# Editing a helical minibinder against a pectin degradation protein

The starting design was a 65-residue minibinder that laid three helices against a pectin degradation protein from Halalkalibacterium halodurans. None of these binders was made or assayed, so every structure and binding effect is a prediction.

Target sequence: MDFELWEYPEPGIKRKLYKPGEKLMIMKVVFEEGAEGASHSHPHEQLTYCLKGDMEFTIKGKVKRIQEGEVLTIPPHAVHGAKALAPSIILDVFTPLREDLLSDTSSV

Starting binder: GSIFKSRNEAIEFALENLSDEELEEIFRRAGEEGKENGLSDRETFRVLLAKLAEAGVEEAERRNQ

Structure prediction before any mutation:
Amino acid sequence: MDFELWEYPEPGIKRKLYKPGEKLMIMKVVFEEGAEGASHSHPHEQLTYCLKGDMEFTIKGKVKRIQEGEVLTIPPHAVHGAKALAPSIILDVFTPLREDLLSDTSSV
Amino acid sequence: GSIFKSRNEAIEFALENLSDEELEEIFRRAGEEGKENGLSDRETFRVLLAKLAEAGVEEAERRNQ
Repeated sequence: MDFELWEYPEPGIKRKLYKPGEKLMIMKVVFEEGAEGASHSHPHEQLTYCLKGDMEFTIKGKVKRIQEGEVLTIPPHAVHGAKALAPSIILDVFTPLREDLLSDTSSV
Repeated sequence: GSIFKSRNEAIEFALENLSDEELEEIFRRAGEEGKENGLSDRETFRVLLAKLAEAGVEEAERRNQ
């Protein structure tokens, strides 16, 4: 994955991965109103901060809402999905580094 | 002077206007501070947000010179 380039993983969603430090990996995600991020899980702990908007997360089957200025913790391995109730911008912070995202690009 | 009306505006300004290298350093320093001070992951995240906001204000001030 190239850093600072927008990716469009799903309809109404774009994301940008920042060059990681040693422990933290940061991704900015922008949602159109009504856009849904498909459920998935990762071994990495995730903290999600709402910069703008209104988000609904489903985490291990439970719905949690976050609005501007609120933070949400997604435990390791927790199945989670997201829905934007308004145009929204979030930061996803991962620890340890999501090496699976770093290896999206083949290298010889 | 600062033109930001909220912390989140400063944070977003930093994310959109600092170089990759400047952001990487902020991410690194926040992680180091968390480790050195025994901070929880949530506390370390607050440090990261504060550093991003501070950097956004500083960069905006530099550009208003």

The binder covered a site made mostly of strands. Its helix 1 lay against target Y18, Y49, L51 and L91 and formed salt bridges with target K16 and K28. Helix 2 ran past target Y18, K19 and I26, while helix 3 reached target L47, Y49, V71 and V93. Each mutant was built from, and compared with, the best design so far, called the parent sequence. Edits always refer to the binder.

## R42->Y and L49->E

In helix 3, R42 rested on target L47 and hydrogen-bonded to target T73 and the V71 backbone, while L49 touched target Y49. The double mutant ranked worse and was dropped. It could not be placed reliably on the target. Losing arginine's hydrogen bonds or putting a charge against an aromatic ring could each have been responsible.

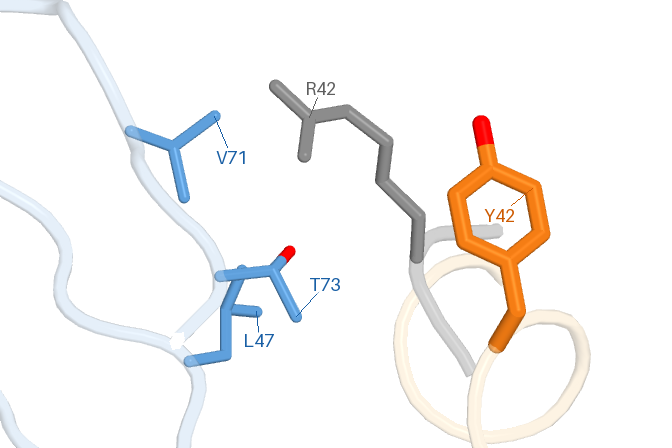
R42->Y near target L47, V71 and T73, with the old side chain gray, the new one orange and target residues blue. Throughout, dashed lines are the polar contacts of just the one model drawn; the discussion ignores those that don't recur across predictions.

## E24->Q and D41->S

E24 in helix 2 formed a salt bridge with target K19, and D41 in helix 3 sat against the like-charged target E45. Together the edits were predicted to strengthen binding, and both were kept. Q24 still touched target K19 and added a hydrogen bond to the target P20 backbone, while S41 hydrogen-bonded to target E45. Trading repulsion for a hydrogen bond plausibly helped, though neither edit was tried alone.

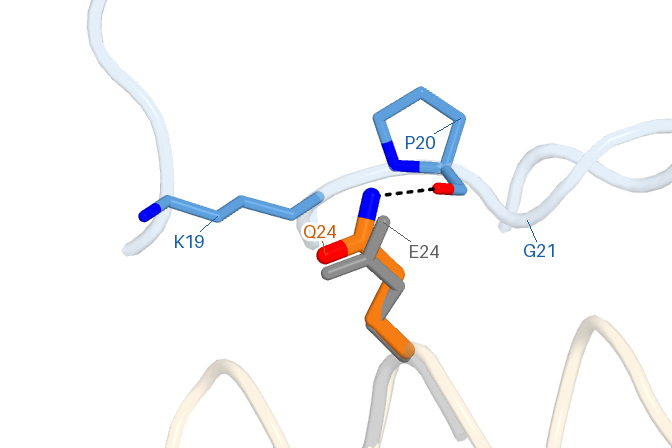
E24->Q beside target K19, P20 and G21.

## L15->M

L15 in helix 1 lay against target Y18 and L91. With methionine, predicted affinity was essentially unchanged, and the parent sequence stayed. M15 kept both contacts and reached target L51, but binder E12 and E16 each lost a salt bridge. Gains and losses may have cancelled.

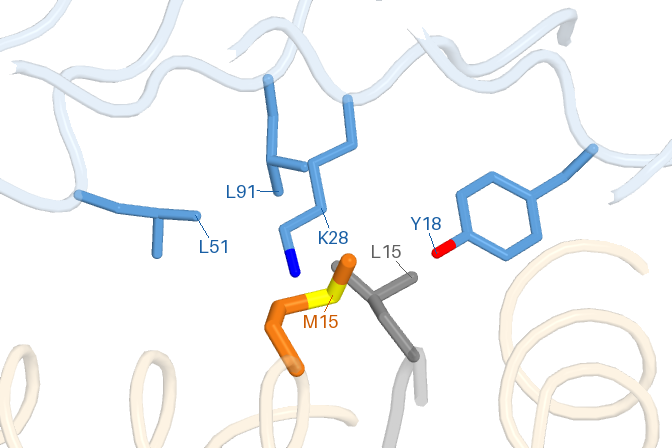
L15->M among target Y18, K28, L51 and L91.

## F27->L

F27 in helix 2 touched target Y18 and I26. Predicted affinity was higher with leucine, and this mutant became the parent sequence. L27 gave up target Y18 but met target P20, L24 and I26, and binder T44 also reached target L24. The smaller hydrophobic side chain probably let the helices settle more snugly.

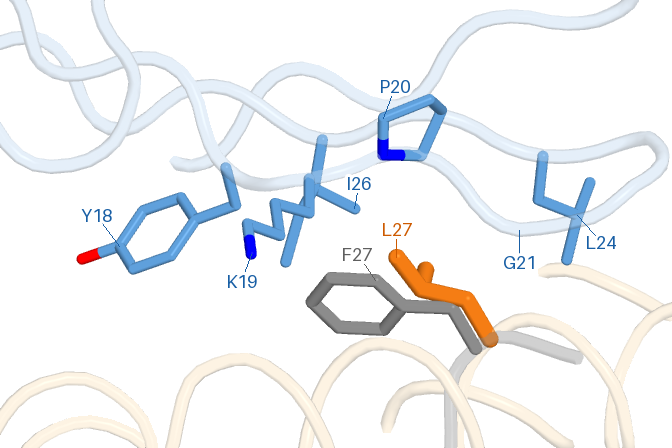
F27->L near target Y18, P20, L24 and I26.

## L15->V

In the new parent sequence, L15 leaned on target Y18. Shortening it to valine was expected to hurt binding, so leucine remained. V15 touched target L91 instead, suggesting that it was too short to reach the tyrosine. Valine's branching near the backbone also suits helices less well.

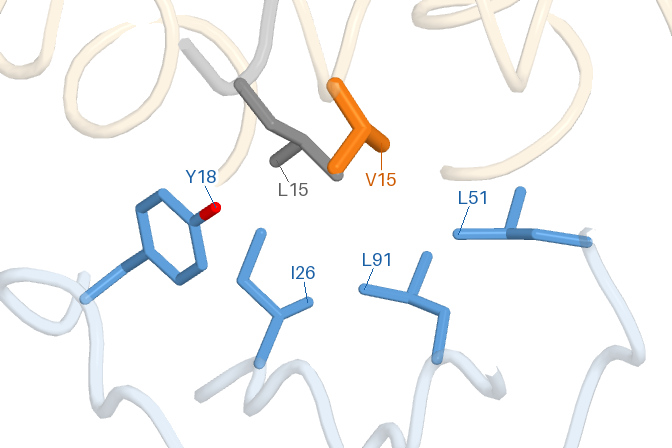
L15->V near target Y18, I26, L51 and L91.

## E16->R and L27->K

E16 in helix 1 paired with target K28, and L27 nestled among target P20, L24 and I26. This mutant ranked far worse and was discarded. The prediction gave no dependable arrangement for the complex. Arginine would face a positive lysine, and lysine would bring charge into a hydrophobic patch, so either edit could have been costly.

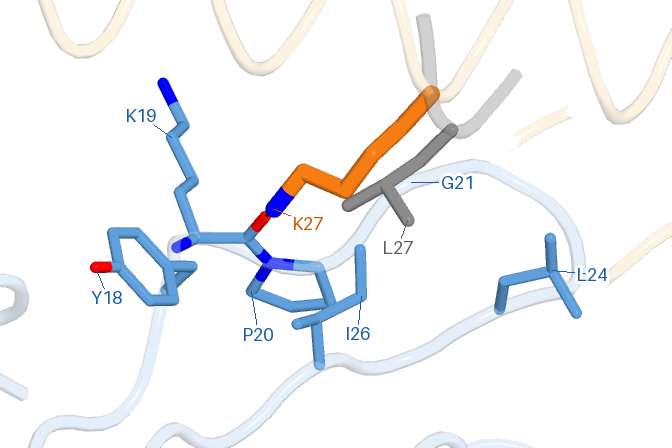
L27->K near target P20, L24 and I26.

## E16->D and K35->E

E16 formed its salt bridge with target K28, while K35 in helix 2 stood close to another positive residue, target K23. The pair was expected to help binding and was carried forward. The shorter D16 preserved the bridge, and E35 formed a new one with target K23. Turning repulsion into attraction is a likely explanation, although the shortened acid may have contributed too.

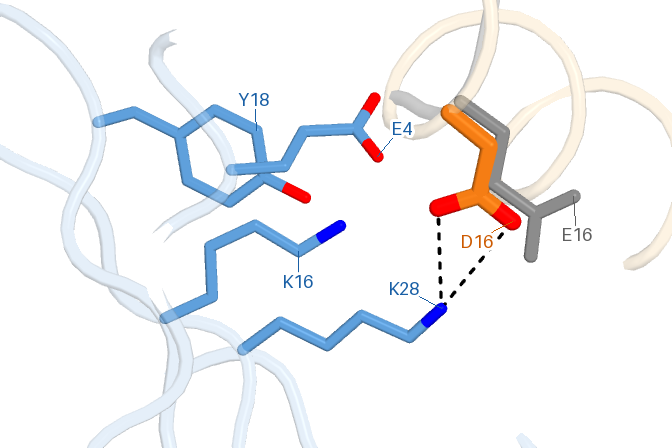
E16->D near target K16, Y18 and K28.

## L23->V and S41->N

L23 in helix 2 touched target Y18, and S41 hydrogen-bonded to target E45. The mutant ranked about level with the parent sequence, which was retained. V23 still reached the tyrosine, and N41 kept the hydrogen bond while lying closer against the glutamate. Both replacements apparently did much the same job as before.

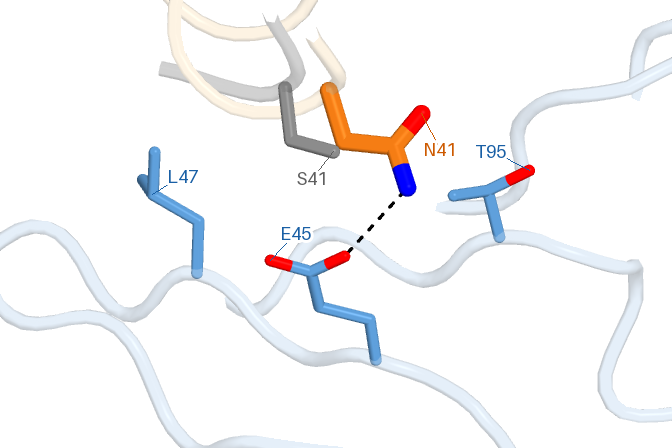
S41->N beside target E45, L47 and T95.

## L27->G

L27 now contacted target P20 and I26. Removing its side chain was predicted to weaken binding greatly, and the edit was rejected. G27 only grazed target L24, and binder S41 lost its hydrogen bond to target E45. Glycine probably left a cavity and loosened the helix, disturbing contacts farther away.

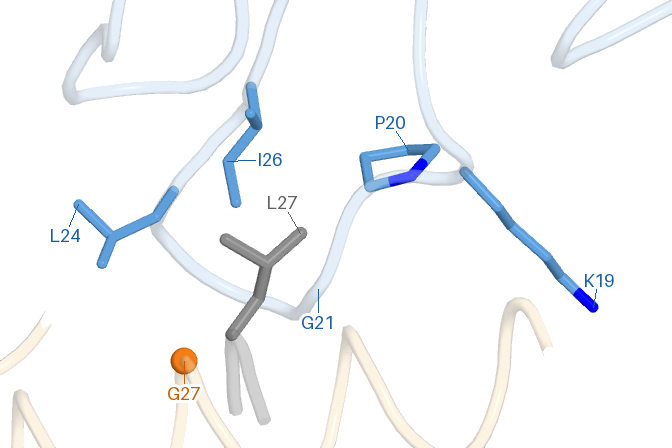
L27->G near target P20, L24 and I26.

## L49->P

Binder L49 rested against target Y49. Predicted affinity was lower with proline, so the parent sequence stood. P49 still touched the tyrosine, but binder F45 shifted from target Y49 and V71 toward target L24 and E45. Proline cannot donate a helical backbone hydrogen bond and may have distorted helix 3.

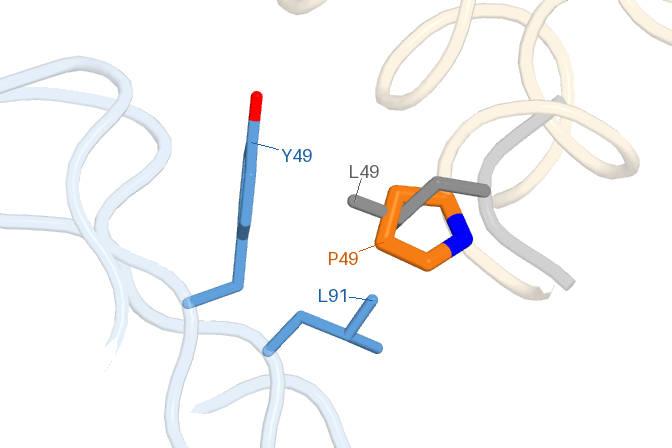
L49->P beside target Y49 and L91.

## E12->Q and L18->M

E12 in helix 1 made salt bridges with target K28 and K52, whereas L18, in a binder loop, had no lasting target contact. These edits were expected to hurt binding and were not kept. Q12 touched target L51 but made neither bridge, and M18 remained unengaged. The lost charge is the likelier cause, though methionine could have affected the binder's own fold.

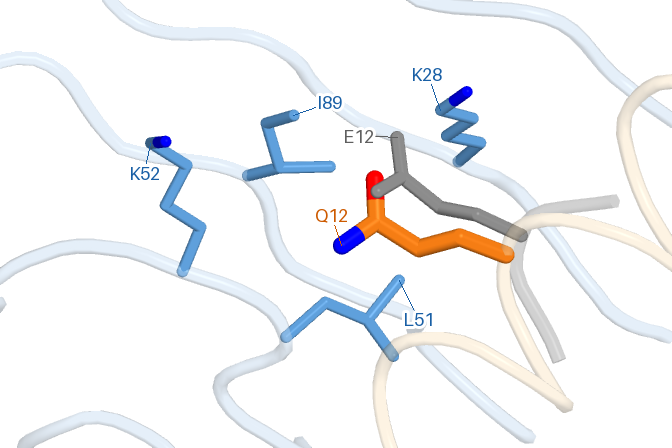
E12->Q near target K28, L51, K52 and I89.

## E12->H and E35->R

E12 paired with target K28 and K52, and E35 with target K23. Replacing both acids was predicted to weaken binding, leaving the parent sequence in place. H12 merely brushed target L51 and I89, and R35 hardly met target K23. The salt bridges at both positions were gone, consistent with these lysines favoring acidic partners.

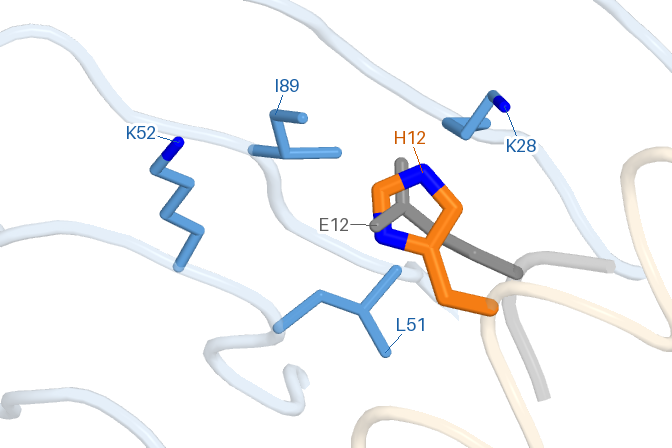
E12->H near target K28, L51, K52 and I89.

## A30->G

A30 in helix 2 made only glancing contact with target L24. The glycine mutant ranked worse and was set aside. G30 made the same faint contact, so the interface did not explain the result. Alanine favors helices much more than glycine does, and the cost may have arisen within the binder.

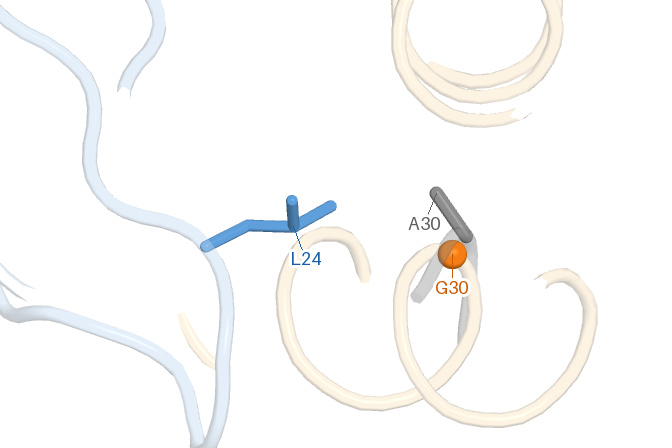
A30->G beside target L24.

## D20->P and F45->L

D20 in helix 2 touched target K19, and F45 in helix 3 spread across target L47, Y49, V71 and V93. Predicted affinity was higher for this mutant, which became the parent sequence. Binder P20 touched target E4 and K19, while L45 retained only target L47 and V71. Proline often suits the start of a helix, and this edit also removed an acid near target E4. Leucine may have fitted more easily, but the two effects could not be separated.

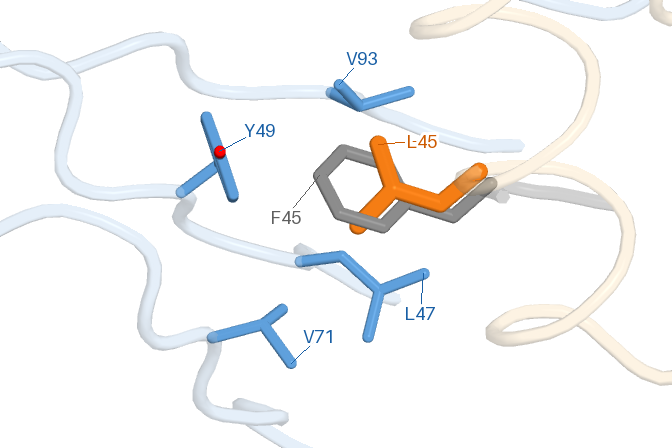
F45->L among target L47, Y49, V71 and V93.

## L27->I and L45->P

L27 lay against target P20 and I26, and L45 against target L47 and V71. The combination was expected to hurt binding and was dropped. I27 exchanged target P20 for target L24, P45 kept only target L47, and binder R42 lost its hydrogen bond to target T73. A proline within helix 3 was the more obvious suspect, although isoleucine may have shared the cost.

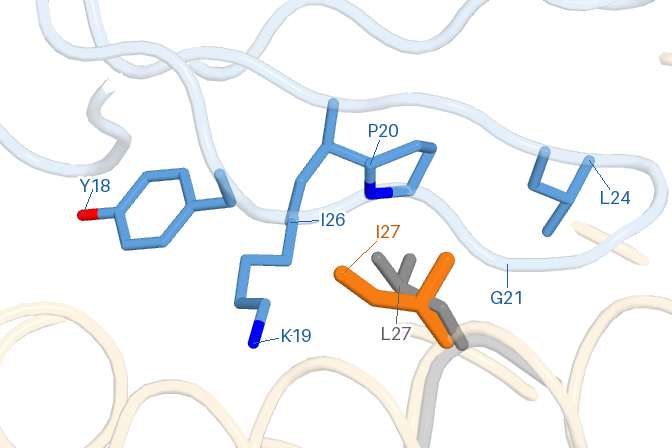
L27->I near target P20, L24 and I26.

## L15->Y

L15 touched target Y18 and L91, and its backbone hydrogen-bonded to that tyrosine. Predicted affinity was far lower for the mutant, so leucine stayed. Y15 kept those contacts, reached target I26, M27 and K28, and hydrogen-bonded to the backbone at target K16 and K28. These additions did not explain the outcome. The bulky ring may have crowded the site, a reminder that more contact need not mean a better fit.

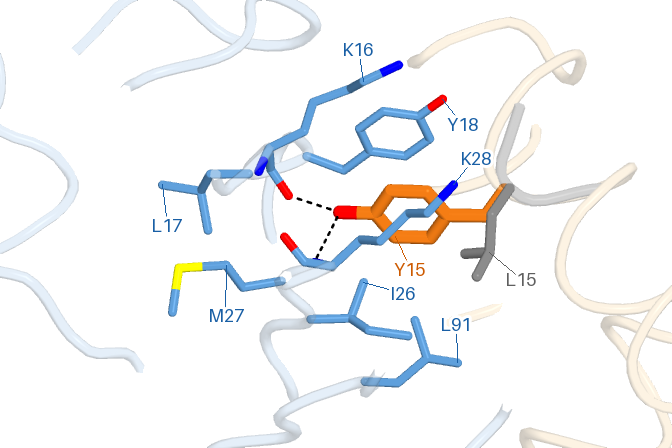
L15->Y among target K16, Y18, I26, M27, K28 and L91.

## The final design

The best design carried E16->D, D20->P, E24->Q, F27->L, K35->E, D41->S and F45->L. It ranked far better than the start, and its interface was predicted with confidence.

Final binder: GSIFKSRNEAIEFALDNLSPEELQEILRRAGEEGEENGLSSRETLRVLLAKLAEAGVEEAERRNQ

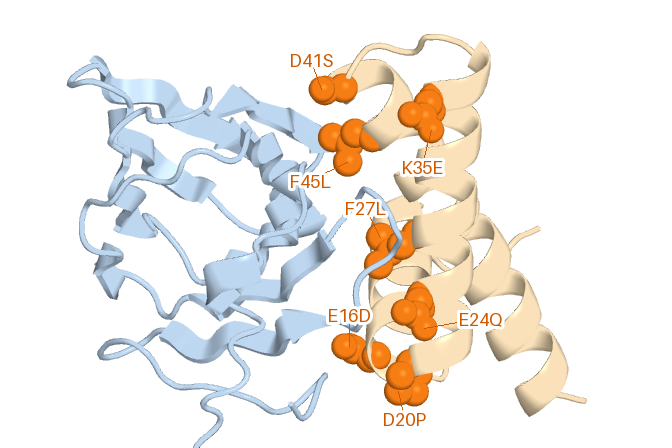
The final complex, with the target pale blue, the binder pale orange and side chains that differ from the start as orange spheres.

## What the predictions favor for this target

The predictions favored medium-sized hydrophobic side chains at the center of the interface: binder L15 against target Y18 and L91, L27 against target P20 and I26, L45 against target L47 and V71, and L49 against target Y49. Methionine was tolerated at binder position 15. Only positions 15, 27 and 49 among these were probed by single edits.

Around that center, the better-ranked designs placed acids at binder positions 12, 16 and 35, facing target K28, K16 and K23, and a small neutral hydrogen-bonding residue at binder position 41, facing target E45. They also held binder Q24 by the target P20 backbone and R42 by target T73. These preferences all came from paired edits and are less certain.

The predictions argued against like charges facing each other, charges in the hydrophobic patches, valine or tyrosine at binder position 15, and glycine or proline in the middle of a helix. Proline was accommodated at binder position 20, where helix 2 began.